Biochemist: The target is a bacterial endonuclease: MKQYYVYILCSKRNGTLYTGVTSNLIKRVYEHKNKLSDSFTKAYDVNNLVWYELHQTAESAIAREKQIKKWERKWKLKLIEEHNPEWNDLYDHICENSGFPFSRE

The starting nanobody, numbered sequentially along its chain, is: QLQLVESGGGLVQAGGSLRLSCTASGRPNFMGWFRQGPGKEREFVALIDVLLGSTYYADSVKGRFTISRDNAKNTLYLQMNSLKSEDTAVYYCAAYTLGLETLENYTYWGKGTRVTVSS

Here is the predicted structure of the unmutated complex.
């Protein structure tokens, strides 16, 4: 199965939100956190990963991203809080899982 | 390599139930189930996000199958209810890891467990 992700970043709990899509979630979030990202997320420090959703095709992910971008804010908050009610930054946690020991070290 | 071992397959009457299990040697970002029926390509069945607990289902199994995970045992389950002859397949446990800066995204597969639903 191919891996495409729709994701939401925030500046803080109930802060500014940014919705994006990527085929490489860890790399994309790293770019938001550590380098010049797009002008919006850089200007407002929108770099905490608070939600993501897996899609099997790019088309499905792009359609979902467009849908979410059109939502009223309250629906985006509900989406985040369904599985991340504490608004934890999920980045370190997804890195920990992907860093789980492989053989050879 | 992340190792995945399925169990729980067997023969069951239509309308019956089975529970599949999959143990993993590591903790991937997602775990799930795919299946391959006779003469068909492997198809997605269900997936669970290990961190968030979010679940994903193919339309053909929604309402009948439930994916779950025991985090302490690192064990994935698929509860299959209201089984149909169309559910006959080899069921494969799958796991995905998201790549770190130096690693790529990976998909890992088990050997599969056979489920036969008699009509």
């Amino acid at each position: 199965m191919k891996q495409y992700y729709v994701y939401i970043l925030c500046s803080k709990r109930n802060g500014t939100l940014y919705t994006g899509v990527t085929s490489n979630l860890i790399k994309r979030v790293y770019e938001h956190k550590n380098k010049l990202s797009d002008s919006f997320t850089k200007a407002y420090d929108v770099n905490n990963l608070v939600w993501y959703e897996l899609h099997q095709t790019a088309e499905s992910a792009i359609a979902r991203e467009k849908q979410i971008k059109k939502w009223e804010r309250k629906w985006k908050l509900k989406l985040i809080e369904e599985h991340n009610p504490e608004w934890n930054d999920l980045y370190d946690h997804i890195c920990e899982n992907s860093g789980f020991p492989f053989s050879r070290e | 390599q992340l190792q995945l071992v399925e169990s729980g397959g067997g023969l069951v009457q239509a309308g019956g139930s089975l529970r599949l299990s999959c143990t993993a040697s590591g903790r991937p970002n997602f775990m799930g189930w795919f299946r391959q029926g006779p003469g068909k390509e492997r198809e997605f069945v269900a997936l669970i996000d290990v961190l968030l607990g979010s679940t994903y289902y193919a339309d053909s199994v929604k309402g009948r199958f439930t994916i779950s995970r025991d985090n302490a045992k690192n064990t994935l389950y698929l509860q299959m209810n209201s089984l149909k002859s169309e559910d006959t397949a080899v069921y494969y446990c799958a796991a995905y890891t998201l790549g770190l800066e130096t690693l790529e995204n990976y998909t890992y597969w088990g050997k599969g467990t056979r489920v036969t639903v008699s009509s």

Structural biologist: Every structure and outcome here comes from a prediction model's assessment of the interface, with nothing measured in a lab.

Biochemist: What does L98->F + Y108->K do to the nanobody?

Structural biologist: Binder L98 rests against target Y5, I26 and I94, and binder Y108 against target F102. The candidate ranks about level, so the starting design remains the baseline. The phenylalanine also reaches target L25 and Y52, but the lysine finds no steady partner, and binder F30, F44 and L47 lose contacts. Gains and losses may cancel.

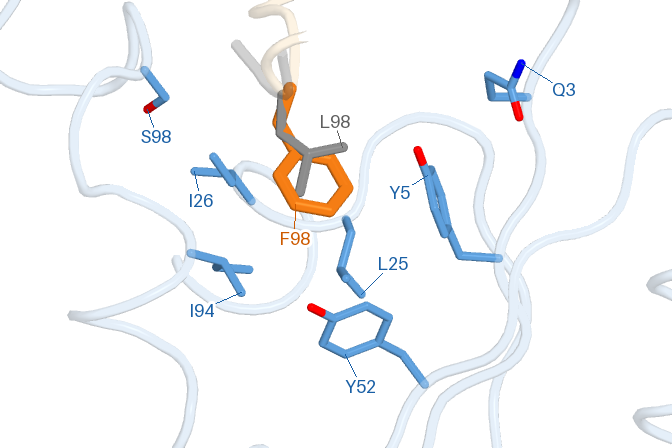
L98->F near target Y5, L25, I26, Y52 and I94, with the old side chain gray, the new one orange and target residues blue. These views use one predicted model apiece and draw its polar contacts as dashes; the text follows the consensus of the predictions, so the two can differ.

Biochemist: What about T97->V + L100->R?

Structural biologist: Binder T97 grazes target S98 and F102, while L100 lies against target C95. The pair is computed to be favorable and becomes the baseline. Valine settles against target S98 and G99, arginine keeps the C95 contact, and binder L98 gains target L25. Replacing threonine's hydroxyl with a methyl may improve packing, though neither mutation is tested alone.

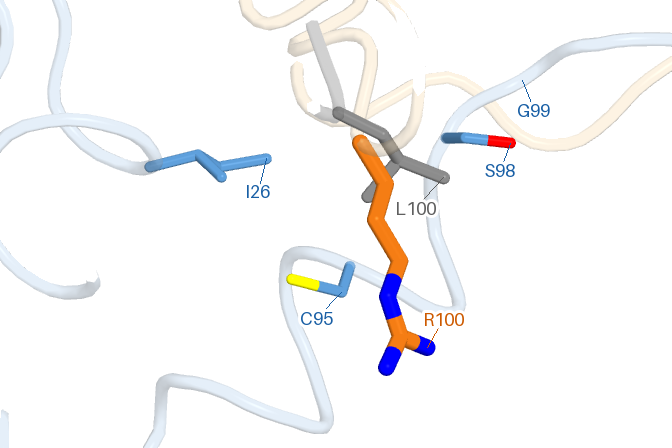
L100->R beside target I26, C95, S98 and G99.

Biochemist: And R27->L + L52->Y + T107->L?

Structural biologist: Binder L52 nestles against target Y52 and L90, with a backbone hydrogen bond to target H83. R27 only brushes target N97 to G99, and T107 target M1 and Q3. This candidate ranks far lower, with no reliable placement on the target. Tyrosine could be too bulky for the leucine's site, but any of the three may be responsible.

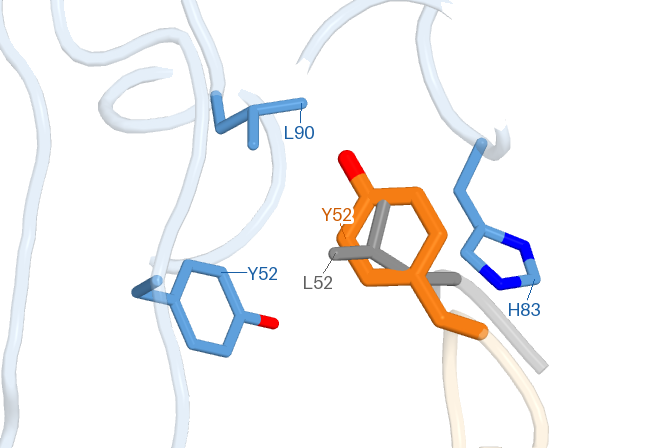
Binder L52->Y with target Y52, H83 and L90.

Biochemist: How does V97->W + R100->V fare?

Structural biologist: Binder V97 contacts target S98 and G99, and R100 contacts target C95. The pair is predicted to be very harmful, and the complex becomes uncertain. Tryptophan may not fit against that target loop, although the branched valine at binder position 100 could contribute.

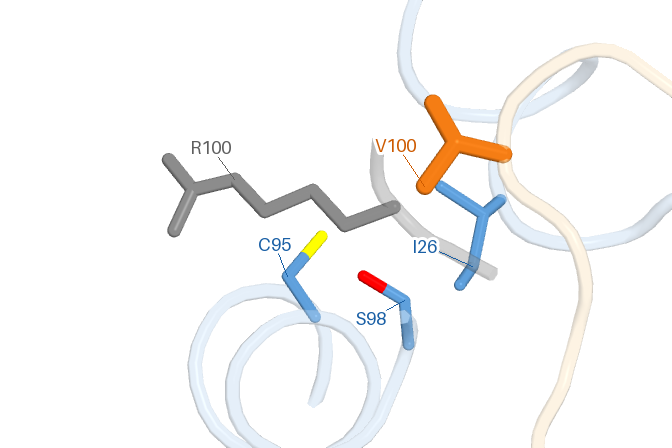
R100->V near target I26, C95 and S98.

Biochemist: What happens with L52->H alone?

Structural biologist: This again replaces the leucine lying against target Y52 and L90, and it is far inferior by the score. Histidine still touches both, but the backbone hydrogen bond to target H83 disappears, and binder L98 loses target Y5 and L25. The site seems to prefer an aliphatic side chain to a ring with polar atoms, which also fits the tyrosine result.

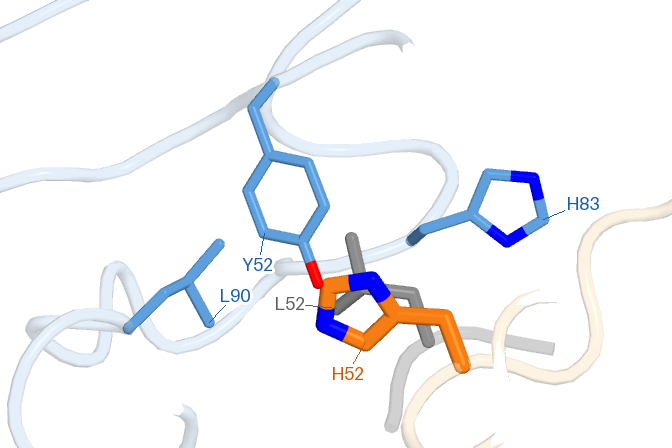
Binder L52->H among target Y52, H83 and L90.

Biochemist: Where does S54->T + Y96->G + R100->G land?

Structural biologist: Binder S54 skims target H83, Y96 leans on target Q3 and L54, and R100 on target C95. The combination is computed to be strongly unfavorable, and no dependable pose emerges. Two glycines remove packing surface and could loosen the binder's long loop, though their separate effects are unresolved.

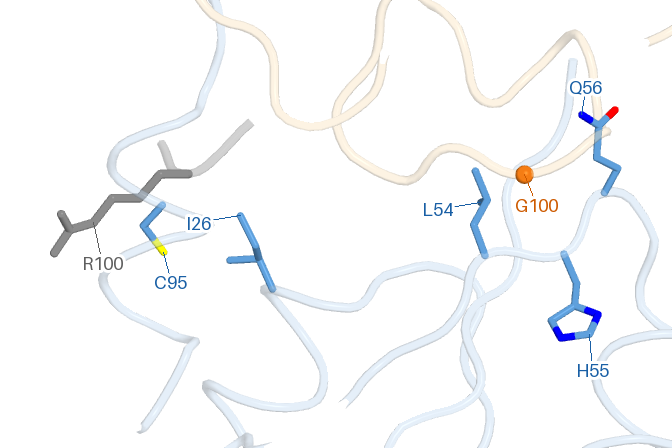
R100->G overlaid on the baseline pose, with target I26, L54 and C95.

Biochemist: What of R27->H + Y96->Q + Y108->F?

Structural biologist: Binder Y96 covers target Q3 and L54, whereas R27 only grazes target N97 to G99, and Y108 target F100. The set is predicted to be harmless but no better, so the baseline stays. Glutamine touches target M1 and hydrogen bonds to target Y5, while the other two new residues have no lasting contact. That bond may offset packing lost here and at binder L98 and N105.

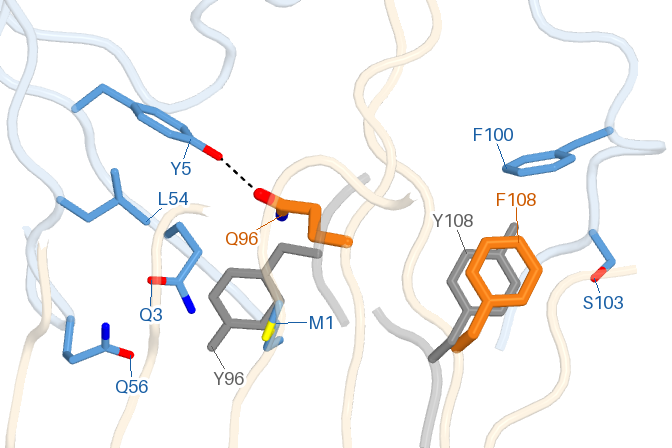
Y96->Q + Y108->F with target M1, Q3, Y5, L54 and F100.

Biochemist: And P28->A + Y96->G + N105->E?

Structural biologist: Binder P28 has no steady partner, and Y96 meets target Q3 and L54. N105 touches target Q3 and hydrogen bonds to the backbone of target S23. The candidate ranks much lower, without a trustworthy pose. Both candidates carrying Y96->G fare badly, suggesting that the position needs a side chain, but neither isolates it.

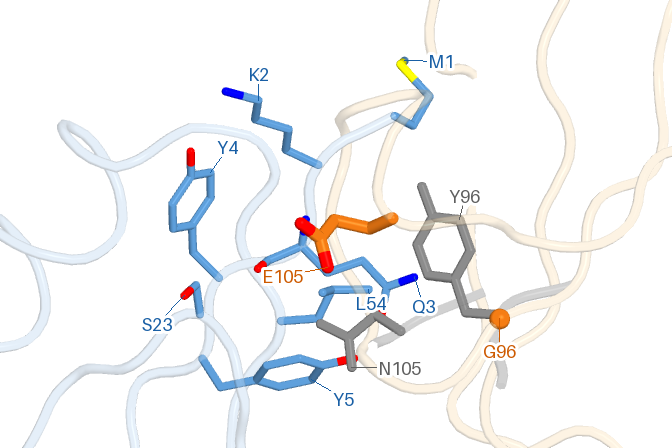
Y96->G + N105->E overlaid on the baseline pose, near target Q3, Y5, S23 and L54.

Biochemist: How about R27->F + N29->D + G99->K?

Structural biologist: Binder N29 hydrogen bonds to the backbone of target I94 and rests on target N97. R27 lightly touches target N97 to G99, and the binder's own G99 grazes target I26. The result is far inferior by the score, and the binder cannot be placed with confidence. Losing asparagine's hydrogen bond is one plausible cause, though the other mutations may matter.

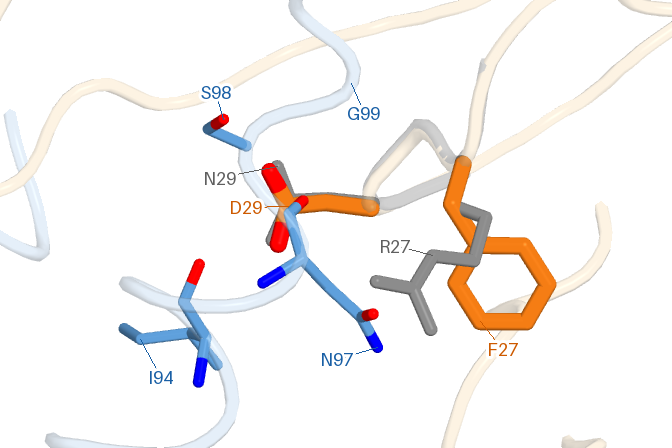
N29->D + R27->F overlaid on the baseline pose, with target I94, N97, S98 and G99.

Biochemist: What does G99->D do by itself?

Structural biologist: That binder glycine has only a glancing contact with target I26. The mutation is predicted to be helpful and joins the baseline. Aspartate hardly touches I26 either, but binder L98 gains target I94, R100 gains target Y91 and L103 gains target Y30, while N105 loses target Q3. Its own contacts don't explain the gain; it may shape the loop so that its neighbors pack better.

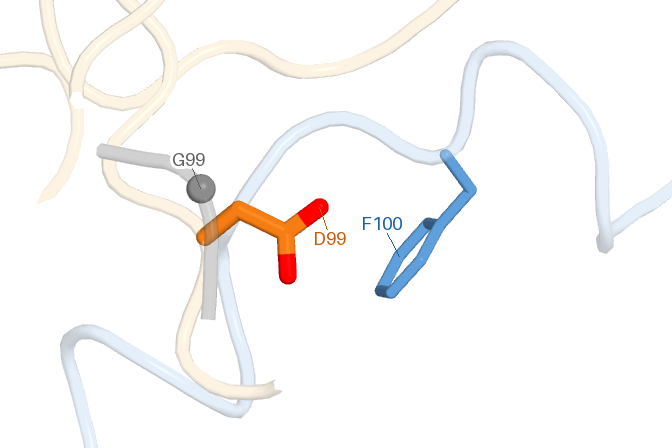
Binder G99->D shown with target F100.

Biochemist: And N29->D on its own?

Structural biologist: Binder N29 still hydrogen bonds to the backbone of target I94. Changing it is computed to be highly unfavorable, leaving no credible pose. Asparagine's amide can donate a hydrogen bond to a backbone carbonyl, whereas charged aspartate cannot, which probably explains why so similar a shape is no substitute.

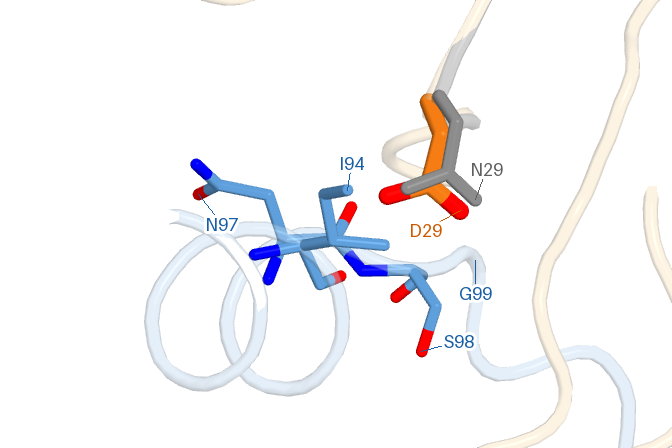
N29->D overlaid on the baseline pose, beside target I94 and N97.

Biochemist: What comes of L51->F + S54->T + N105->Q?

Structural biologist: Binder L51 sits against target H93, S54 brushes target H83, and N105 hydrogen bonds to the backbone of target S23. This candidate ranks higher, and all three mutations enter the baseline. Phenylalanine and threonine keep the same partners. Glutamine contacts target Q3 and N24 and hydrogen bonds to the backbones of S23 and L25. Its extra reach is a likely reason, though the mutations are not separated.

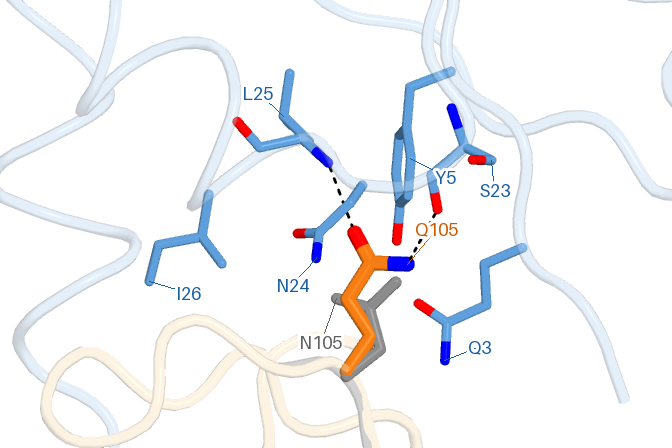
N105->Q among target Q3, S23, N24 and L25.

Biochemist: How does Y56->W + L103->V compare?

Structural biologist: Binder Y56 lies along target E53 and L54, hydrogen bonding to the latter's backbone. L103 contacts target K27 and Y30, with a backbone hydrogen bond to target N24. The pair is predicted to be severely harmful. Both replacements retain some packing, but both hydrogen bonds vanish, and binder Y96 and L98 lose target L54 and L25, respectively. Hydrophobic contact alone apparently cannot hold the same fit.

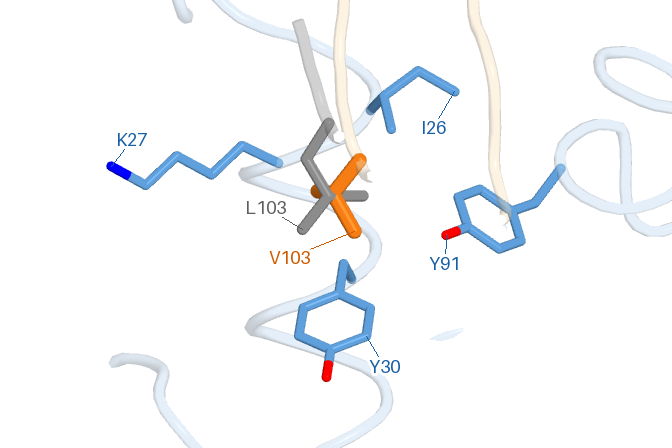
L103->V near target I26, K27, Y30 and Y91.

Biochemist: What about R27->K + F30->V + Y106->K?

Structural biologist: Binder F30 spans target Y5, Y52 and L54. R27 merely skims target N97 to G99, and Y106 target Q3. The candidate ranks far lower. Valine reaches only target L54 and binder K106 has no steady contact, although binder K27 gains a backbone hydrogen bond with target G99. Losing the aromatic ring across the target's strands is a probable cause, but it is not isolated.

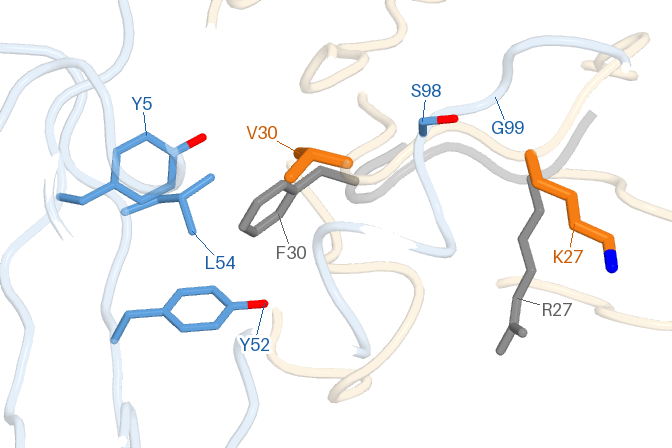
F30->V + R27->K with target Y5, Y52, L54 and G99.

Biochemist: And R27->K + R100->G + E104->D?

Structural biologist: Binder R100 rests on target C95, while R27 grazes target N97 to G99, and E104 target N24 and I26. The candidate is about equal by the score, so the baseline stands. All three new residues make only faint contacts. Arginine at position 100 thus looks dispensable here, which points toward V97->W and Y96->G in the earlier losses involving that position.

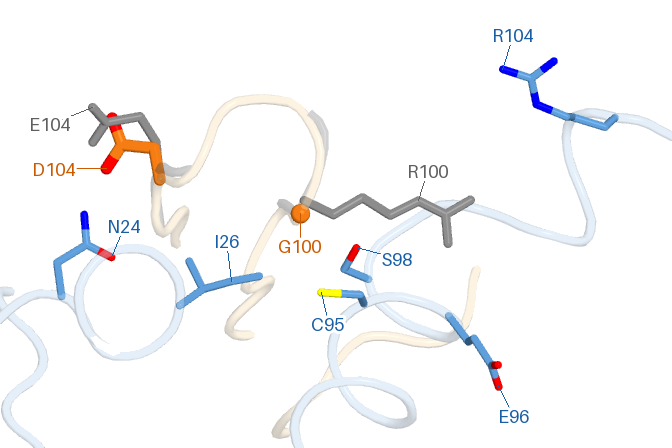
R100->G + E104->D near target N24, I26 and C95.

Biochemist: What is the effect of Y56->T?

Structural biologist: The binder's tyrosine covers target E53 and L54 and hydrogen bonds to the L54 backbone. The mutation is computed to be unfavorable. Threonine makes no steady contact, though binder R27 gains a backbone hydrogen bond with target G99 and T54 settles against target H83. Tyrosine seems to supply both reach and a well-placed hydroxyl, a combination that neither threonine nor tryptophan offers.

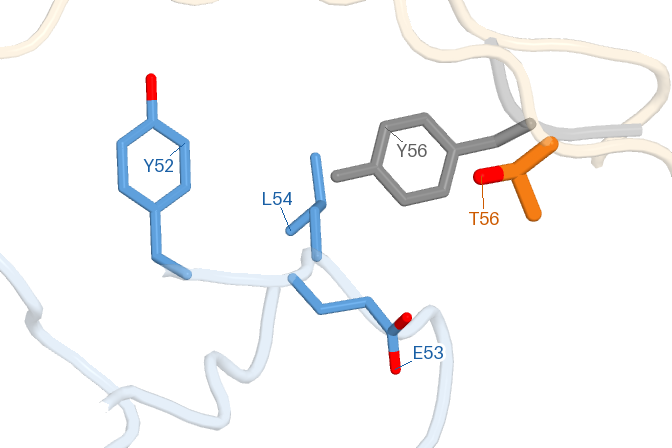
Y56->T beside target Y52, E53 and L54.

Biochemist: How does N29->D + E101->R + Q105->E turn out?

Structural biologist: Binder N29 bonds to the backbone of target I94 and touches N97, while E101 has no steady partner. Q105 contacts target Q3 and N24 and bonds to the backbones of S23 and L25. The set is predicted to be very harmful, with no convincing pose. N29->D alone causes a similar collapse and may suffice here, so the other two cannot be judged.

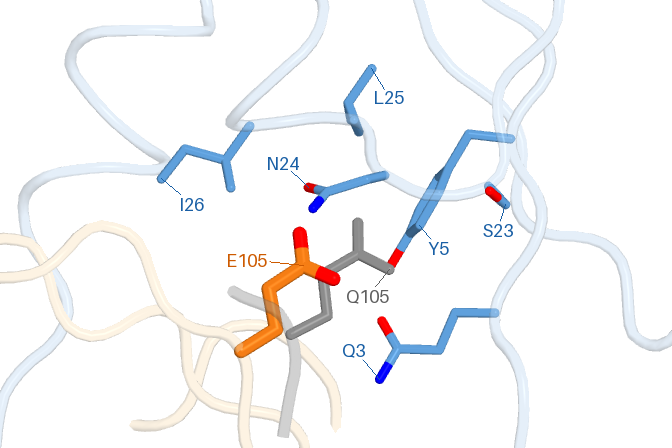
Q105->E overlaid on the baseline pose, with target Q3, S23, N24 and L25.

Biochemist: Which design is best overall?

Structural biologist: The one carrying L51->F + S54->T + T97->V + G99->D + L100->R + N105->Q, which ranks far higher than the start: QLQLVESGGGLVQAGGSLRLSCTASGRPNFMGWFRQGPGKEREFVALIDVFLGTTYYADSVKGRFTISRDNAKNTLYLQMNSLKSEDTAVYYCAAYVLDRETLEQYTYWGKGTRVTVSS

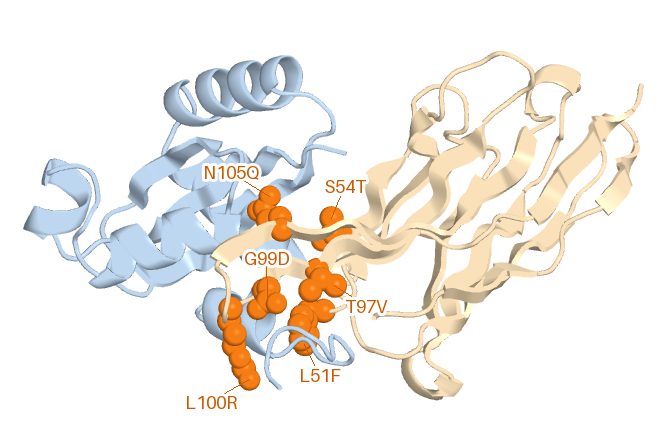
The final complex, with the target pale blue, the binder pale orange and side chains that differ from the start as orange spheres.

Biochemist: What does this target want from a binder?

Structural biologist: The predictions favor hydrophobic packing combined with hydrogen bonds to the target's backbone. For packing, that means aromatic F30 across target Y5, Y52 and L54, aliphatic L52 against target Y52 and L90, leucine or phenylalanine at 98 near target I26 and I94, and probably L103 against target K27 and Y30. For hydrogen bonds, it means the N29 amide to target I94, the Y56 hydroxyl to target L54, and probably Q105 to target S23 and L25.

In the binder's long loop, the predictions favor aspartate at 99 and apparently a compact residue at 97, while 100 is more forgiving. They argue most directly against aspartate at 29, histidine at 52 and threonine at 56. Combined mutations also cast doubt on valine at 30 or 103, tyrosine at 52, tryptophan at 56 or 97, and glycine at 96.